# Reading a nanobody interface on ribosomal protein bS6

Target, small ribosomal subunit protein bS6 from Chloroflexota: MRNYELTVIVSPEVEEEALEGAIDKVKQFVAAGGGQVTNVDIWGRRRLAYPIRKHLEGYYAVIQAQISQEALPELERNLKLSEDVIRYLLVRLDA
Starting binder, a nanobody, numbered sequentially along its chain: QVQLVETGGGLVQAGGSLRLSCAASGRFSSDDLMAWFRQAPGTEREFVALIIWEGMTTYADSVKGRFVISRDNDKNMAYLQMNSLKSEDTAIYYCGAIDLDNVNAVLVNDGMDYWGQGTQVTVSS

Predicted starting complex, target first:
Amino acid sequence: MRNYELTVIVSPEVEEEALEGAIDKVKQFVAAGGGQVTNVDIWGRRRLAYPIRKHLEGYYAVIQAQISQEALPELERNLKLSEDVIRYLLVRLDA
Amino acid sequence: QVQLVETGGGLVQAGGSLRLSCAASGRFSSDDLMAWFRQAPGTEREFVALIIWEGMTTYADSVKGRFVISRDNDKNMAYLQMNSLKSEDTAIYYCGAIDLDNVNAVLVNDGMDYWGQGTQVTVSS
């Protein structure tokens, strides 16, 4: 288990009342690999520096989690296949 | 293509401070992720800090609270303010960048698209 920070940008086409559900699916991707989410910080709707999939805005959420390195390929696969997540940044925080 | 040049490395006593600068030249996008990595002898290059255009920052656990990354988008510069330096901070520090244009998925620890030549930081006890 290692400390990770996962930043996701959720499609602006997701309705505001469905945003929490979209983030919960991301948390479920982490949990499915045996990971543990330790914090979620929802930044809300933000203007993007450049368009992502033709969107000029998106919802930012920053997720801190413990994830095993063996679980990363499947987590990334699930994130890449998600219709709600238009970008993610993943970074290991510990050595 | 982007070229990165680090400056500001040197010898400093434990508890001291040092500020690193990274100048980007060539093609530089406003959507680039800029980051600092470091490598001590006999170790792999490790993540230190990142900043994206929108100002989001992330820090490695080992430097959180002591280091501050910032950027000046008008000058194509990134900075790493290193405070409360410890002997274990001794390393070659590298500036890196990822061009996020058309990239939807990034594992930052896999590395950068562009690297600087590095600048040595030595913390003496």
């Amino acid at each position: 288990m290692r400390n990770y920070e996962l930043t996701v940008i959720v499609s602006p086409e997701v309705e505001e009342e469905a945003l929490e559900g979209a983030i919960d699916k991301v948390k479920q991707f982490v949990a499915a690999g045996g990971g543990q989410v330790t914090n979620v910080d929802i930044w809300g709707r933000r203007r993007l520096a450049y368009p992502i999939r033709k969107h000029l805005e998106g919802y930012y959420a920053v997720i801190q989690a413990q994830i095993s390195q063996e679980a990363l390929p499947e987590l990334e696969r699930n994130l890449k296949l998600s219709e709600d997540v238009i970008r993610y940044l993943l970074v290991r925080l510990d050595a | 293509q982007v070229q990165l040049v680090e400056t500001g490395g040197g010898l400093v006593q434990a508890g001291g401070s040092l500020r690193l600068s990274c100048a980007a030249s060539g093609r530089f996008s406003s959507d680039d992720l800029m980051a600092w990595f470091r490598q001590a002898p006999g170790t792999e290059r490790e993540f230190v800090a990142l900043i994206i255009w929108e100002g989001m920052t992330t820090y490695a656990d080992s430097v959180k609270g002591r280091f501050v990354i910032s950027r000046d988008n008008d000058k194509n510069m990134a900075y790493l303010q290193m405070n409360s330096l410890k002997s274990e901070d001794t390393a070659i520090y590298y500036c890196g960048a990822i061009d996020l244009d058309n990239v939807n998925a990034v594992l930052v620890n896999d590395g950068m698209d562009y690297w600087g030549q590095g600048t040595q930081v030595t913390v003496s006890s």
Everything said here about binding, structures and outcomes alike, rests on computed predictions, not on measurements.

## Round 1: N109W

Problem: Asn109 sits late in the binder's CDR3. It packs on the target's Val91 and Arg92, and its side chain hydrogen-bonds to the backbone of Arg92. Does N109W improve binding, or is it a liability?

Solution: It's a liability, with a large predicted loss, so the starting design stays the reference. The pose shifts, and Trp109 packs on the target's Leu72 and Leu90 instead. A likely reason is that the bulky indole cannot replace the small amide's bond to Arg92.

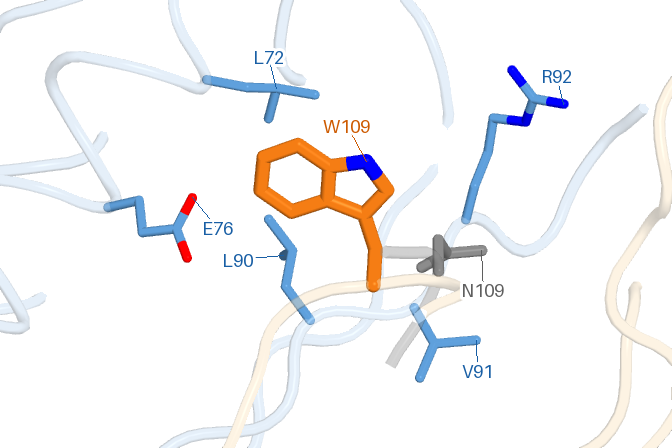
N109W, with the old binder laid onto the new pose: old side chain gray, new one orange, and target residues, including Leu72, Leu90 and Arg92, blue. Throughout, dashed lines are the polar contacts of just the one model drawn; the text counts only contacts that most of the models share.

## Round 2: N104T

Problem: Asn104, in the binder's CDR3, pairs backbone to backbone with the target's Tyr88. State how the N104T substitution alters the interaction between the binder and the target.

Solution: The predicted interaction is essentially unaltered, and the reference stays. Thr104 keeps the same backbone pairing. Since that bond does not depend on the side chain, the swap probably costs little.

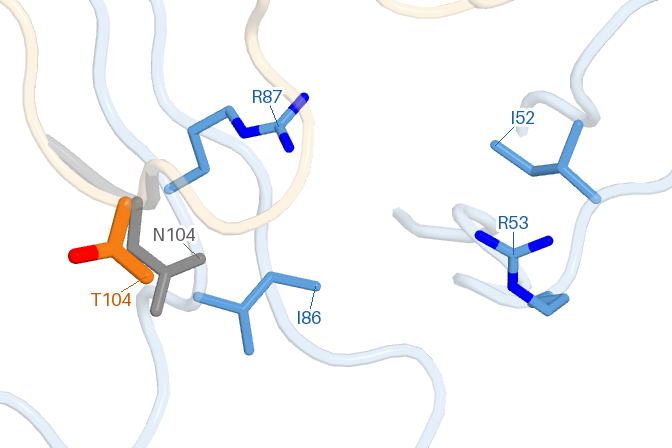
Close-up of N104T with the target's Ile52, Arg53, Ile86 and Arg87.

## Round 3: L100W and D101E

Problem: In CDR3, the backbone of the binder's Leu100 hydrogen-bonds to the target's Arg87, while neighboring Asp101 has no steady target contact. I'm deciding whether to order the L100W, D101E variant of this binder. Does it bind the target better or worse than the reference?

Solution: Neither; it is predicted to be about the same, and the reference stands. Trp100 now packs on Arg87 in place of the backbone bond, and Glu101, which keeps the negative charge, still touches nothing steadily. One contact with Arg87 seems to stand in for another.

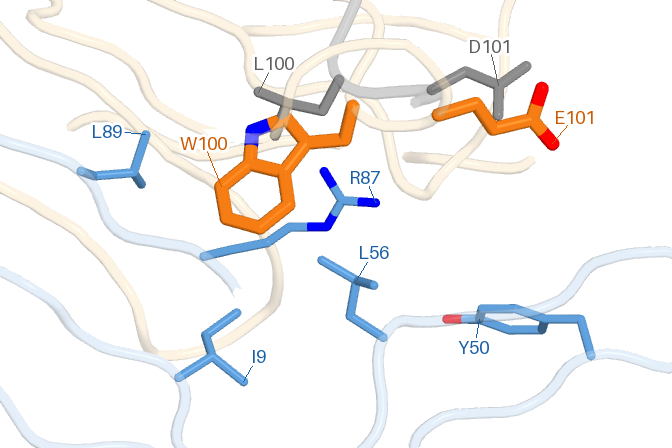
Close-up of L100W and D101E, with target residues including Tyr50, Arg87 and Leu89.

## Round 4: A105G

Problem: Ala105, in the binder's CDR3, packs its small methyl group on the target's Lys80 and Tyr88. Is A105G expected to increase the affinity of the binder for the target?

Solution: Yes, a plain increase is expected, and A105G is carried forward in the new reference. Gly105 only grazes Lys80, Arg87 and Tyr88, and the binder's Val106 no longer packs on Leu89. Elsewhere, the binder's Asp31 gains a salt bridge with the target's Arg87, but its Asp110 comes near Glu76, a like charge. These mixed changes do not clearly explain the gain.

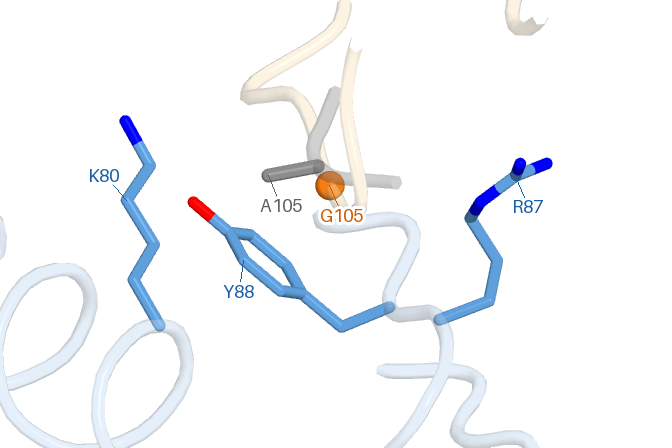
Close-up of A105G with the target's Lys80, Arg87 and Tyr88.

## Round 5: V108F

Problem: Val108 lies in the binder's CDR3, paired backbone to backbone with the target's Leu90 and packed on Val91. In the computational model, does V108F tighten or loosen the complex with the target?

Solution: It loosens the modelled complex badly, and the reference is kept. Phe108 packs on Arg92, and both the Leu90 pairing and the Val91 contact vanish. So do three other binder contacts: Asp31 with Arg87, Leu33 with Leu89, and Asn109 with the Arg92 backbone. Phenylalanine is probably too large for valine's place.

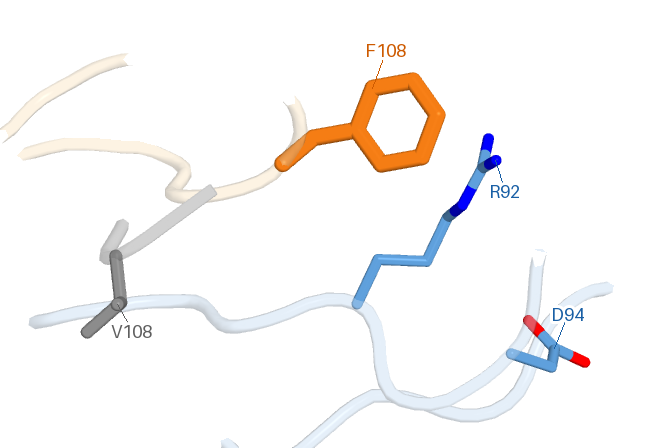
V108F, with the old binder laid onto the new pose, beside the target's Arg92 and Asp94.

## Round 6: L50A and V103F

Problem: Leu50, in the binder's CDR2, packs on the target's Val91. Val103, in CDR3, just grazes Arg87. Does the L50A, V103F pair reduce the binder's affinity for the target?

Solution: Yes, predicted affinity plainly decreases, and the reference remains. Ala50 has no steady contact, while the backbone of Phe103 hydrogen-bonds to Arg87 and the binder's Met56 packs on Tyr60. Alanine's smaller greasy surface may be the cause, but the two substitutions are not separated.

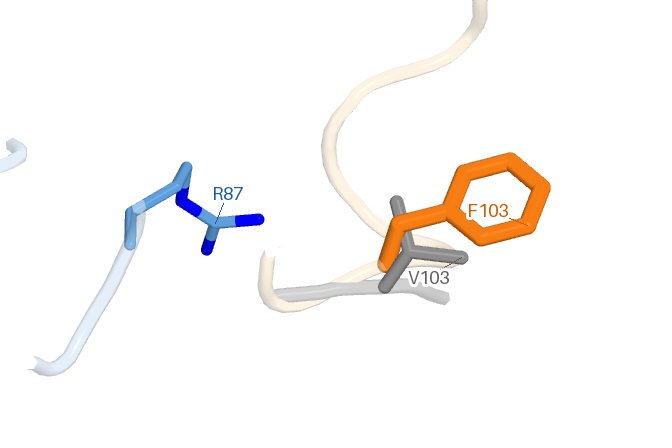
Close-up of V103F with the target's Arg87.

## Round 7: S30A and G105L

Problem: Ser30, in the binder's CDR1, packs on the target's Tyr50. Gly105, in CDR3, lightly touches Lys80, Arg87 and Tyr88. Does combining S30A with G105L improve binding, or is it a liability?

Solution: It's a liability, predicted to be far worse, and the reference holds. Ala30 merely brushes Ala49, while Leu105 packs on Glu76 and Tyr88. The binder's Val106 loses its backbone pairing with Tyr88, though Asp110 no longer sits near Glu76. Leucine's added bulk may disturb that pairing, but the substitutions came together.

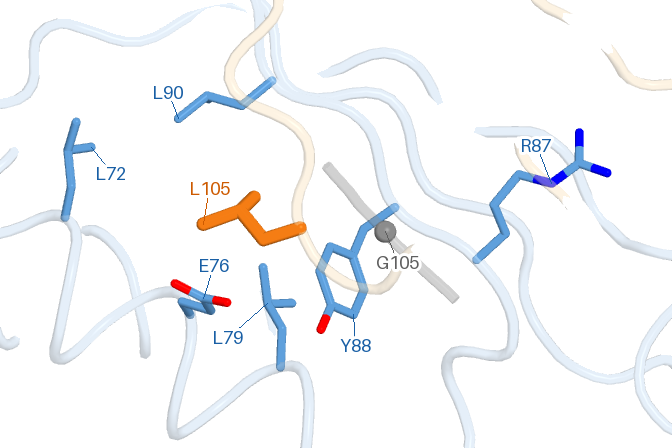
Close-up of G105L with target residues including Glu76, Arg87 and Tyr88.

## Round 8: D101I

Problem: In the current reference, the binder's Asp101, in CDR3, hydrogen-bonds to the target's Tyr50. State how the D101I substitution alters the interaction between the binder and the target.

Solution: The interaction is predicted to be about as strong as before, and the reference does not change. Ile101, which has no polar side-chain group, loses the bond and finds no steady contact. That bond therefore seems to contribute little.

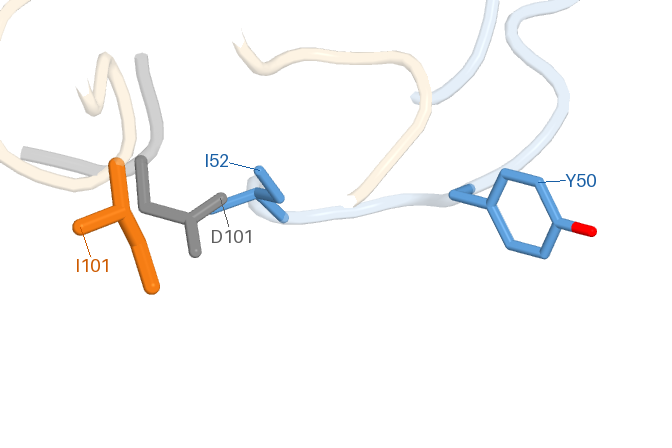
Close-up of D101I with the target's Tyr50 and Ile52.

## Round 9: S30F and G105D

Problem: The binder's Ser30 packs on the target's Tyr50, and its Gly105 lightly touches Lys80, Arg87 and Tyr88. I'm deciding whether to order the S30F, G105D variant. Does it bind better or worse than the reference?

Solution: Worse; predicted binding drops sharply, and the reference is retained. Phe30 has no steady contact. Asp105 packs on Lys80 and Tyr88, but the binder's Asp31 loses its salt bridge with Arg87, and Asp110 no longer sits near Glu76. An acid beside Lys80 looks favorable on charge alone, so the contacts do not explain so large a loss.

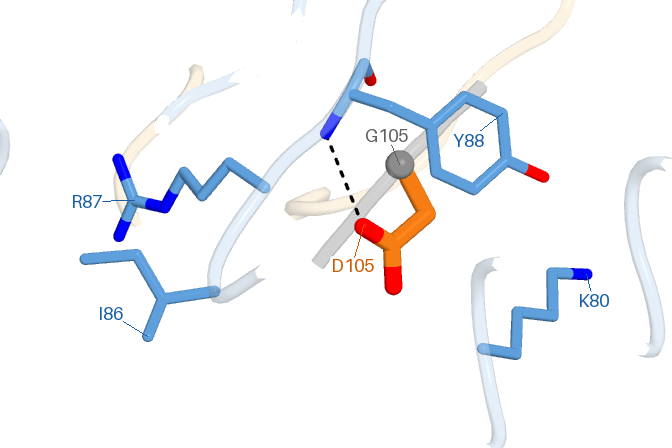
Close-up of G105D with the target's Lys80, Ile86, Arg87 and Tyr88.

## Round 10: L100N and V108P

Problem: Both positions are in the binder's CDR3. Leu100 packs on the target's Arg87 and Leu89; Val108 pairs backbone to backbone with Leu90 and packs on Val91. Is the L100N, V108P pair expected to increase the affinity of the binder for the target?

Solution: No; a plain decrease is expected, and the reference stays put. The pose shifts, Asn100 only grazes Arg87, and Pro108 packs on Arg92. The backbone pairings of the binder's Asn104 and Val106 with Tyr88 also go. Proline lacks the backbone N-H other residues have, which may help undo the pairing, though the pair was tested only together.

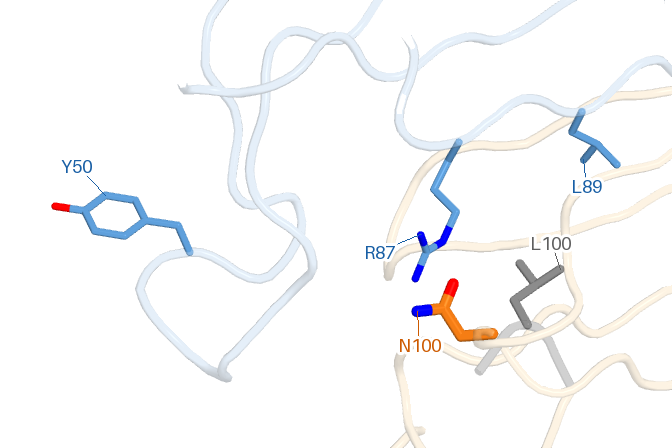
Close-up of L100N with the target's Tyr50, Arg87 and Leu89.

## Round 11: N104W

Problem: The binder's Asn104, in CDR3, packs on the target's Lys80 and pairs backbone to backbone with Tyr88. In the computational model, does N104W tighten or loosen the complex with the target?

Solution: Neither; the modelled complex is about as strong, and the reference is unchanged. Trp104 keeps both contacts, while the binder's Asp110 moves out of range of Glu76. As with threonine, the surviving backbone pairing probably matters more than the side chain.

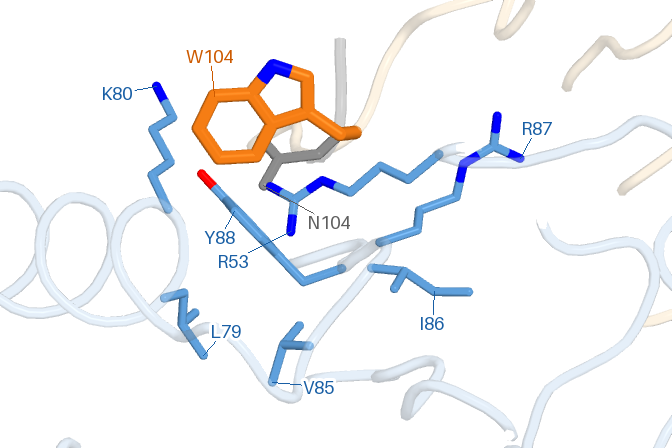
Close-up of N104W with target residues including Lys80, Arg87 and Tyr88.

## Round 12: L100M

Problem: Leu100, in the binder's CDR3, packs on the target's Arg87 and Leu89. Does L100M reduce the binder's affinity for the target?

Solution: No, predicted affinity seems steady, and the reference stands. Met100 just grazes Arg87, and the binder's Asp31 loses its salt bridge with that same arginine. Neither contact appears essential here.

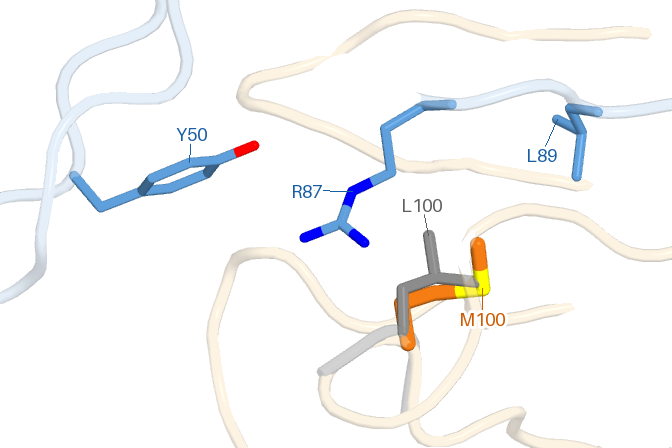
Close-up of L100M with the target's Tyr50, Arg87 and Leu89.

## Round 13: S30P and D31H

Problem: In the binder's CDR1, Ser30 and Asp31 both pack on the target's Tyr50, and Asp31 also forms a salt bridge with Arg87. Does S30P with D31H improve binding, or is it a liability?

Solution: Neither; it's predicted to be neutral, and the reference stays. Pro30 scarcely meets Tyr50 and His31 has no steady contact, while the backbone of the binder's Leu107 gains a hydrogen bond to Glu76. This edge of the interface seems to tolerate change.

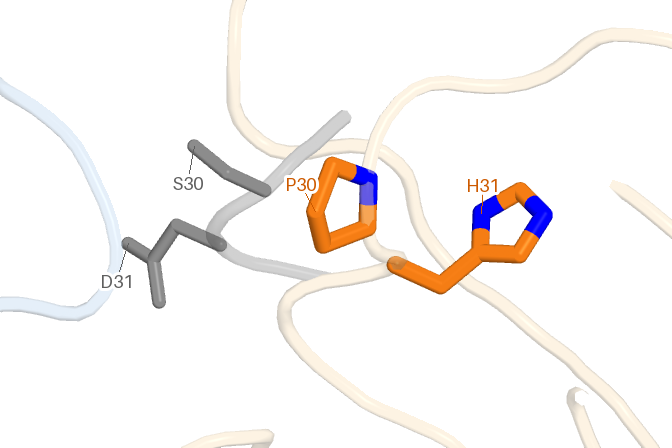
D31H and S30P, with the old binder laid onto the new pose; no target residue is close enough to be drawn.

## Round 14: L107R

Problem: Leu107, in the binder's CDR3, packs on the target's Leu90. State how the L107R substitution alters the interaction between the binder and the target.

Solution: Predicted binding is about level, and the reference is kept. Arg107 packs on Leu72 and Glu76 and forms a salt bridge with Glu76. The binder's Ile52, Glu54 and Asn109 gain packing on Tyr60, Leu48 and Val91, while Leu50 loses Val91 and Asp110 leaves Glu76. Opposite charges probably offset the lost greasy contact.

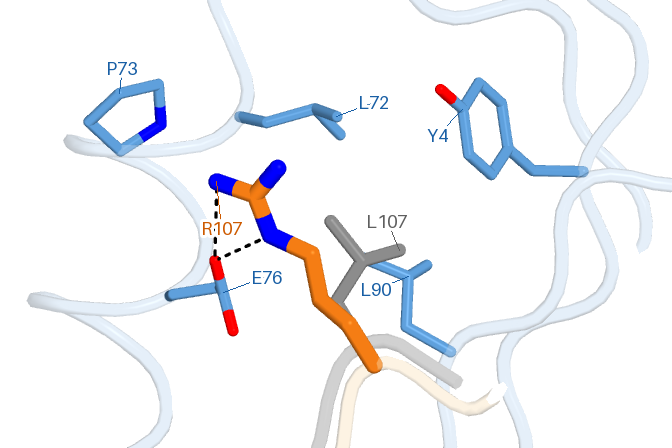
Close-up of L107R with target residues including Leu72, Glu76 and Leu90.

## Round 15: V103I and N109K

Problem: In the binder's CDR3, Val103 grazes the target's Arg87, while Asn109 packs on Arg92 and its side chain hydrogen-bonds to that residue's backbone. I'm deciding whether to order the V103I, N109K variant. Does it bind better or worse than the reference?

Solution: Worse; a large drop is predicted, and the reference survives. The pose shifts. Ile103 has no steady contact, and Lys109 makes many new ones, among them Lys80, Arg87 and Tyr88, yet abandons Arg92. The binder's Asp61 also loses its bond to Asn3. Lysine's positive charge may suit this basic stretch poorly, though the substitutions are not separated.

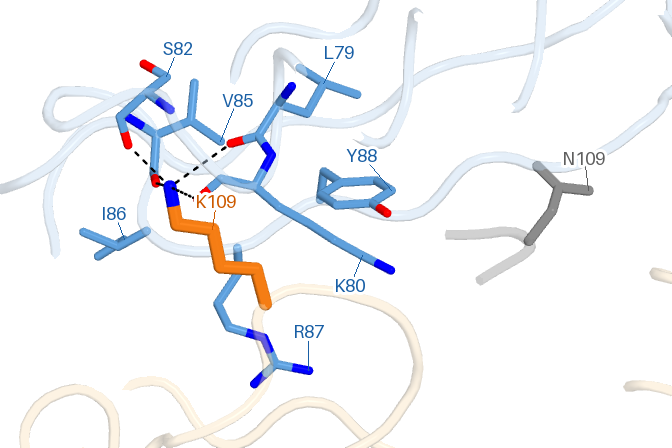
N109K, with the old binder laid onto the new pose, beside target residues including Lys80, Arg87 and Tyr88.

## Round 16: L50Q and N109F

Problem: The binder's Leu50, in CDR2, packs on the target's Val91; Asn109, in CDR3, packs on Arg92 and bonds to its backbone. Is L50Q with N109F expected to increase the affinity of the binder for the target?

Solution: No; a large decrease is expected, and the reference remains. The model does not settle on a trustworthy arrangement, so there are no new contacts to interpret. Polar glutamine may suit greasy Val91 poorly, and phenylalanine lacks asparagine's amide, but their shares are unknown.

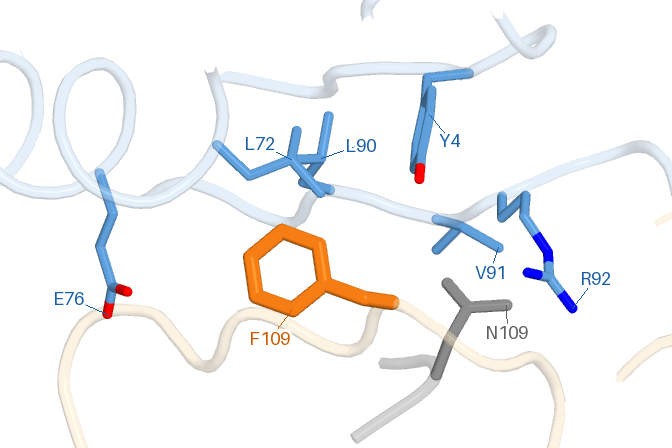
Close-up of N109F with target residues including Leu72, Leu90 and Arg92.

## Round 17: W53G and E54D

Problem: Trp53 and Glu54, neighbors in the binder's CDR2, both pack on the target's Ala49. In the computational model, does the W53G, E54D pair tighten or loosen the complex with the target?

Solution: It tightens the modelled complex plainly, and both substitutions are carried forward in the new reference. Gly53 barely meets Ala49, while Asp54 stays packed there and gains a hydrogen bond to Tyr60. The binder's Asp110 also leaves Glu76. The new bond is a plausible source of the gain, but the pair's effects are not separated.

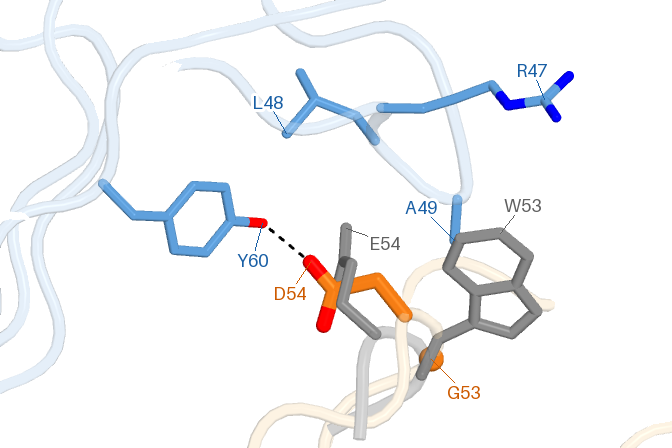
Close-up of E54D and W53G with the target's Arg47, Leu48, Ala49 and Tyr60.

## Round 18: L107T

Problem: The binder's Leu107, in CDR3, packs on the target's Leu90. Does L107T reduce the binder's affinity for the target?

Solution: Yes, predicted affinity plainly decreases, and the reference stays. Thr107 still packs on Leu90 and adds a hydrogen bond to Glu76, and the binder's Asn104 packs on Lys80. However, Val103 loses its backbone bond to Arg87, and Asp110 again nears Glu76. Threonine offers less greasy surface than leucine and no charge to pair with Glu76, as arginine has.

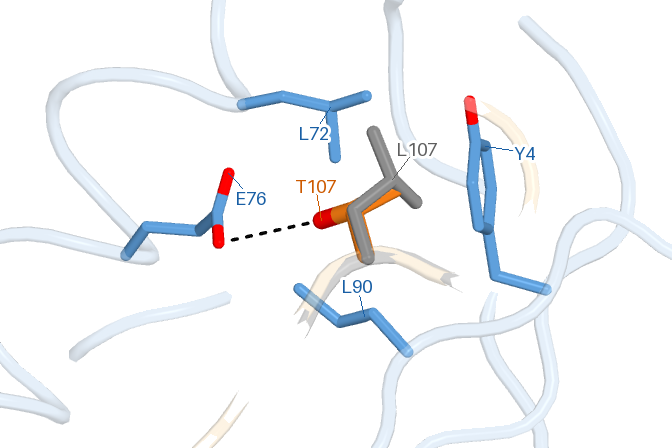
Close-up of L107T with the target's Tyr4, Leu72, Glu76 and Leu90.

## The best design

The best design carries A105G, W53G and E54D, and is predicted to bind far better than the start.

Final binder: QVQLVETGGGLVQAGGSLRLSCAASGRFSSDDLMAWFRQAPGTEREFVALIIGDGMTTYADSVKGRFVISRDNDKNMAYLQMNSLKSEDTAIYYCGAIDLDNVNGVLVNDGMDYWGQGTQVTVSS

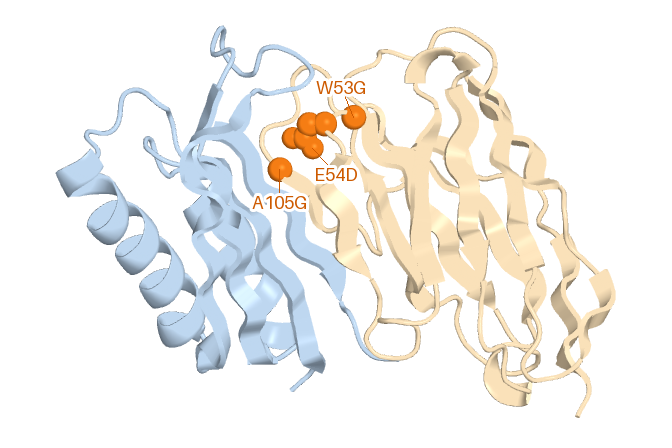
The whole final complex, target pale blue and binder pale orange, with side chains that differ from the start as orange spheres.

## What this target wants from a binder

The predictions favor a CDR3 that runs along the target's Tyr88 to Arg92 strand. Binder positions 104, 106 and 108 pair with its backbone. Position 104 accepts varied side chains, but 108 favors valine: phenylalanine fares far worse, and proline fares worse alongside L100N. Position 109 favors asparagine, whose side chain reaches the Arg92 backbone. Tryptophan alone is far worse there, as are lysine and phenylalanine in paired changes.

Position 105 favors glycine over alanine; leucine and aspartate appear only in poor pairs with changes at 30. Position 107 tolerates leucine or arginine, but threonine looks weaker. Leucine at 50 suits greasy Val91, though its replacements were never tested alone. In CDR2, glycine at 53 with aspartate at 54 is favored as a pair.

Positions 100 and 101 look forgiving, and the Asp31 salt bridge seems dispensable. Above all, avoid trading the backbone pairing or the Arg92 contact for bulk: new contacts elsewhere did not rescue those designs in the predictions.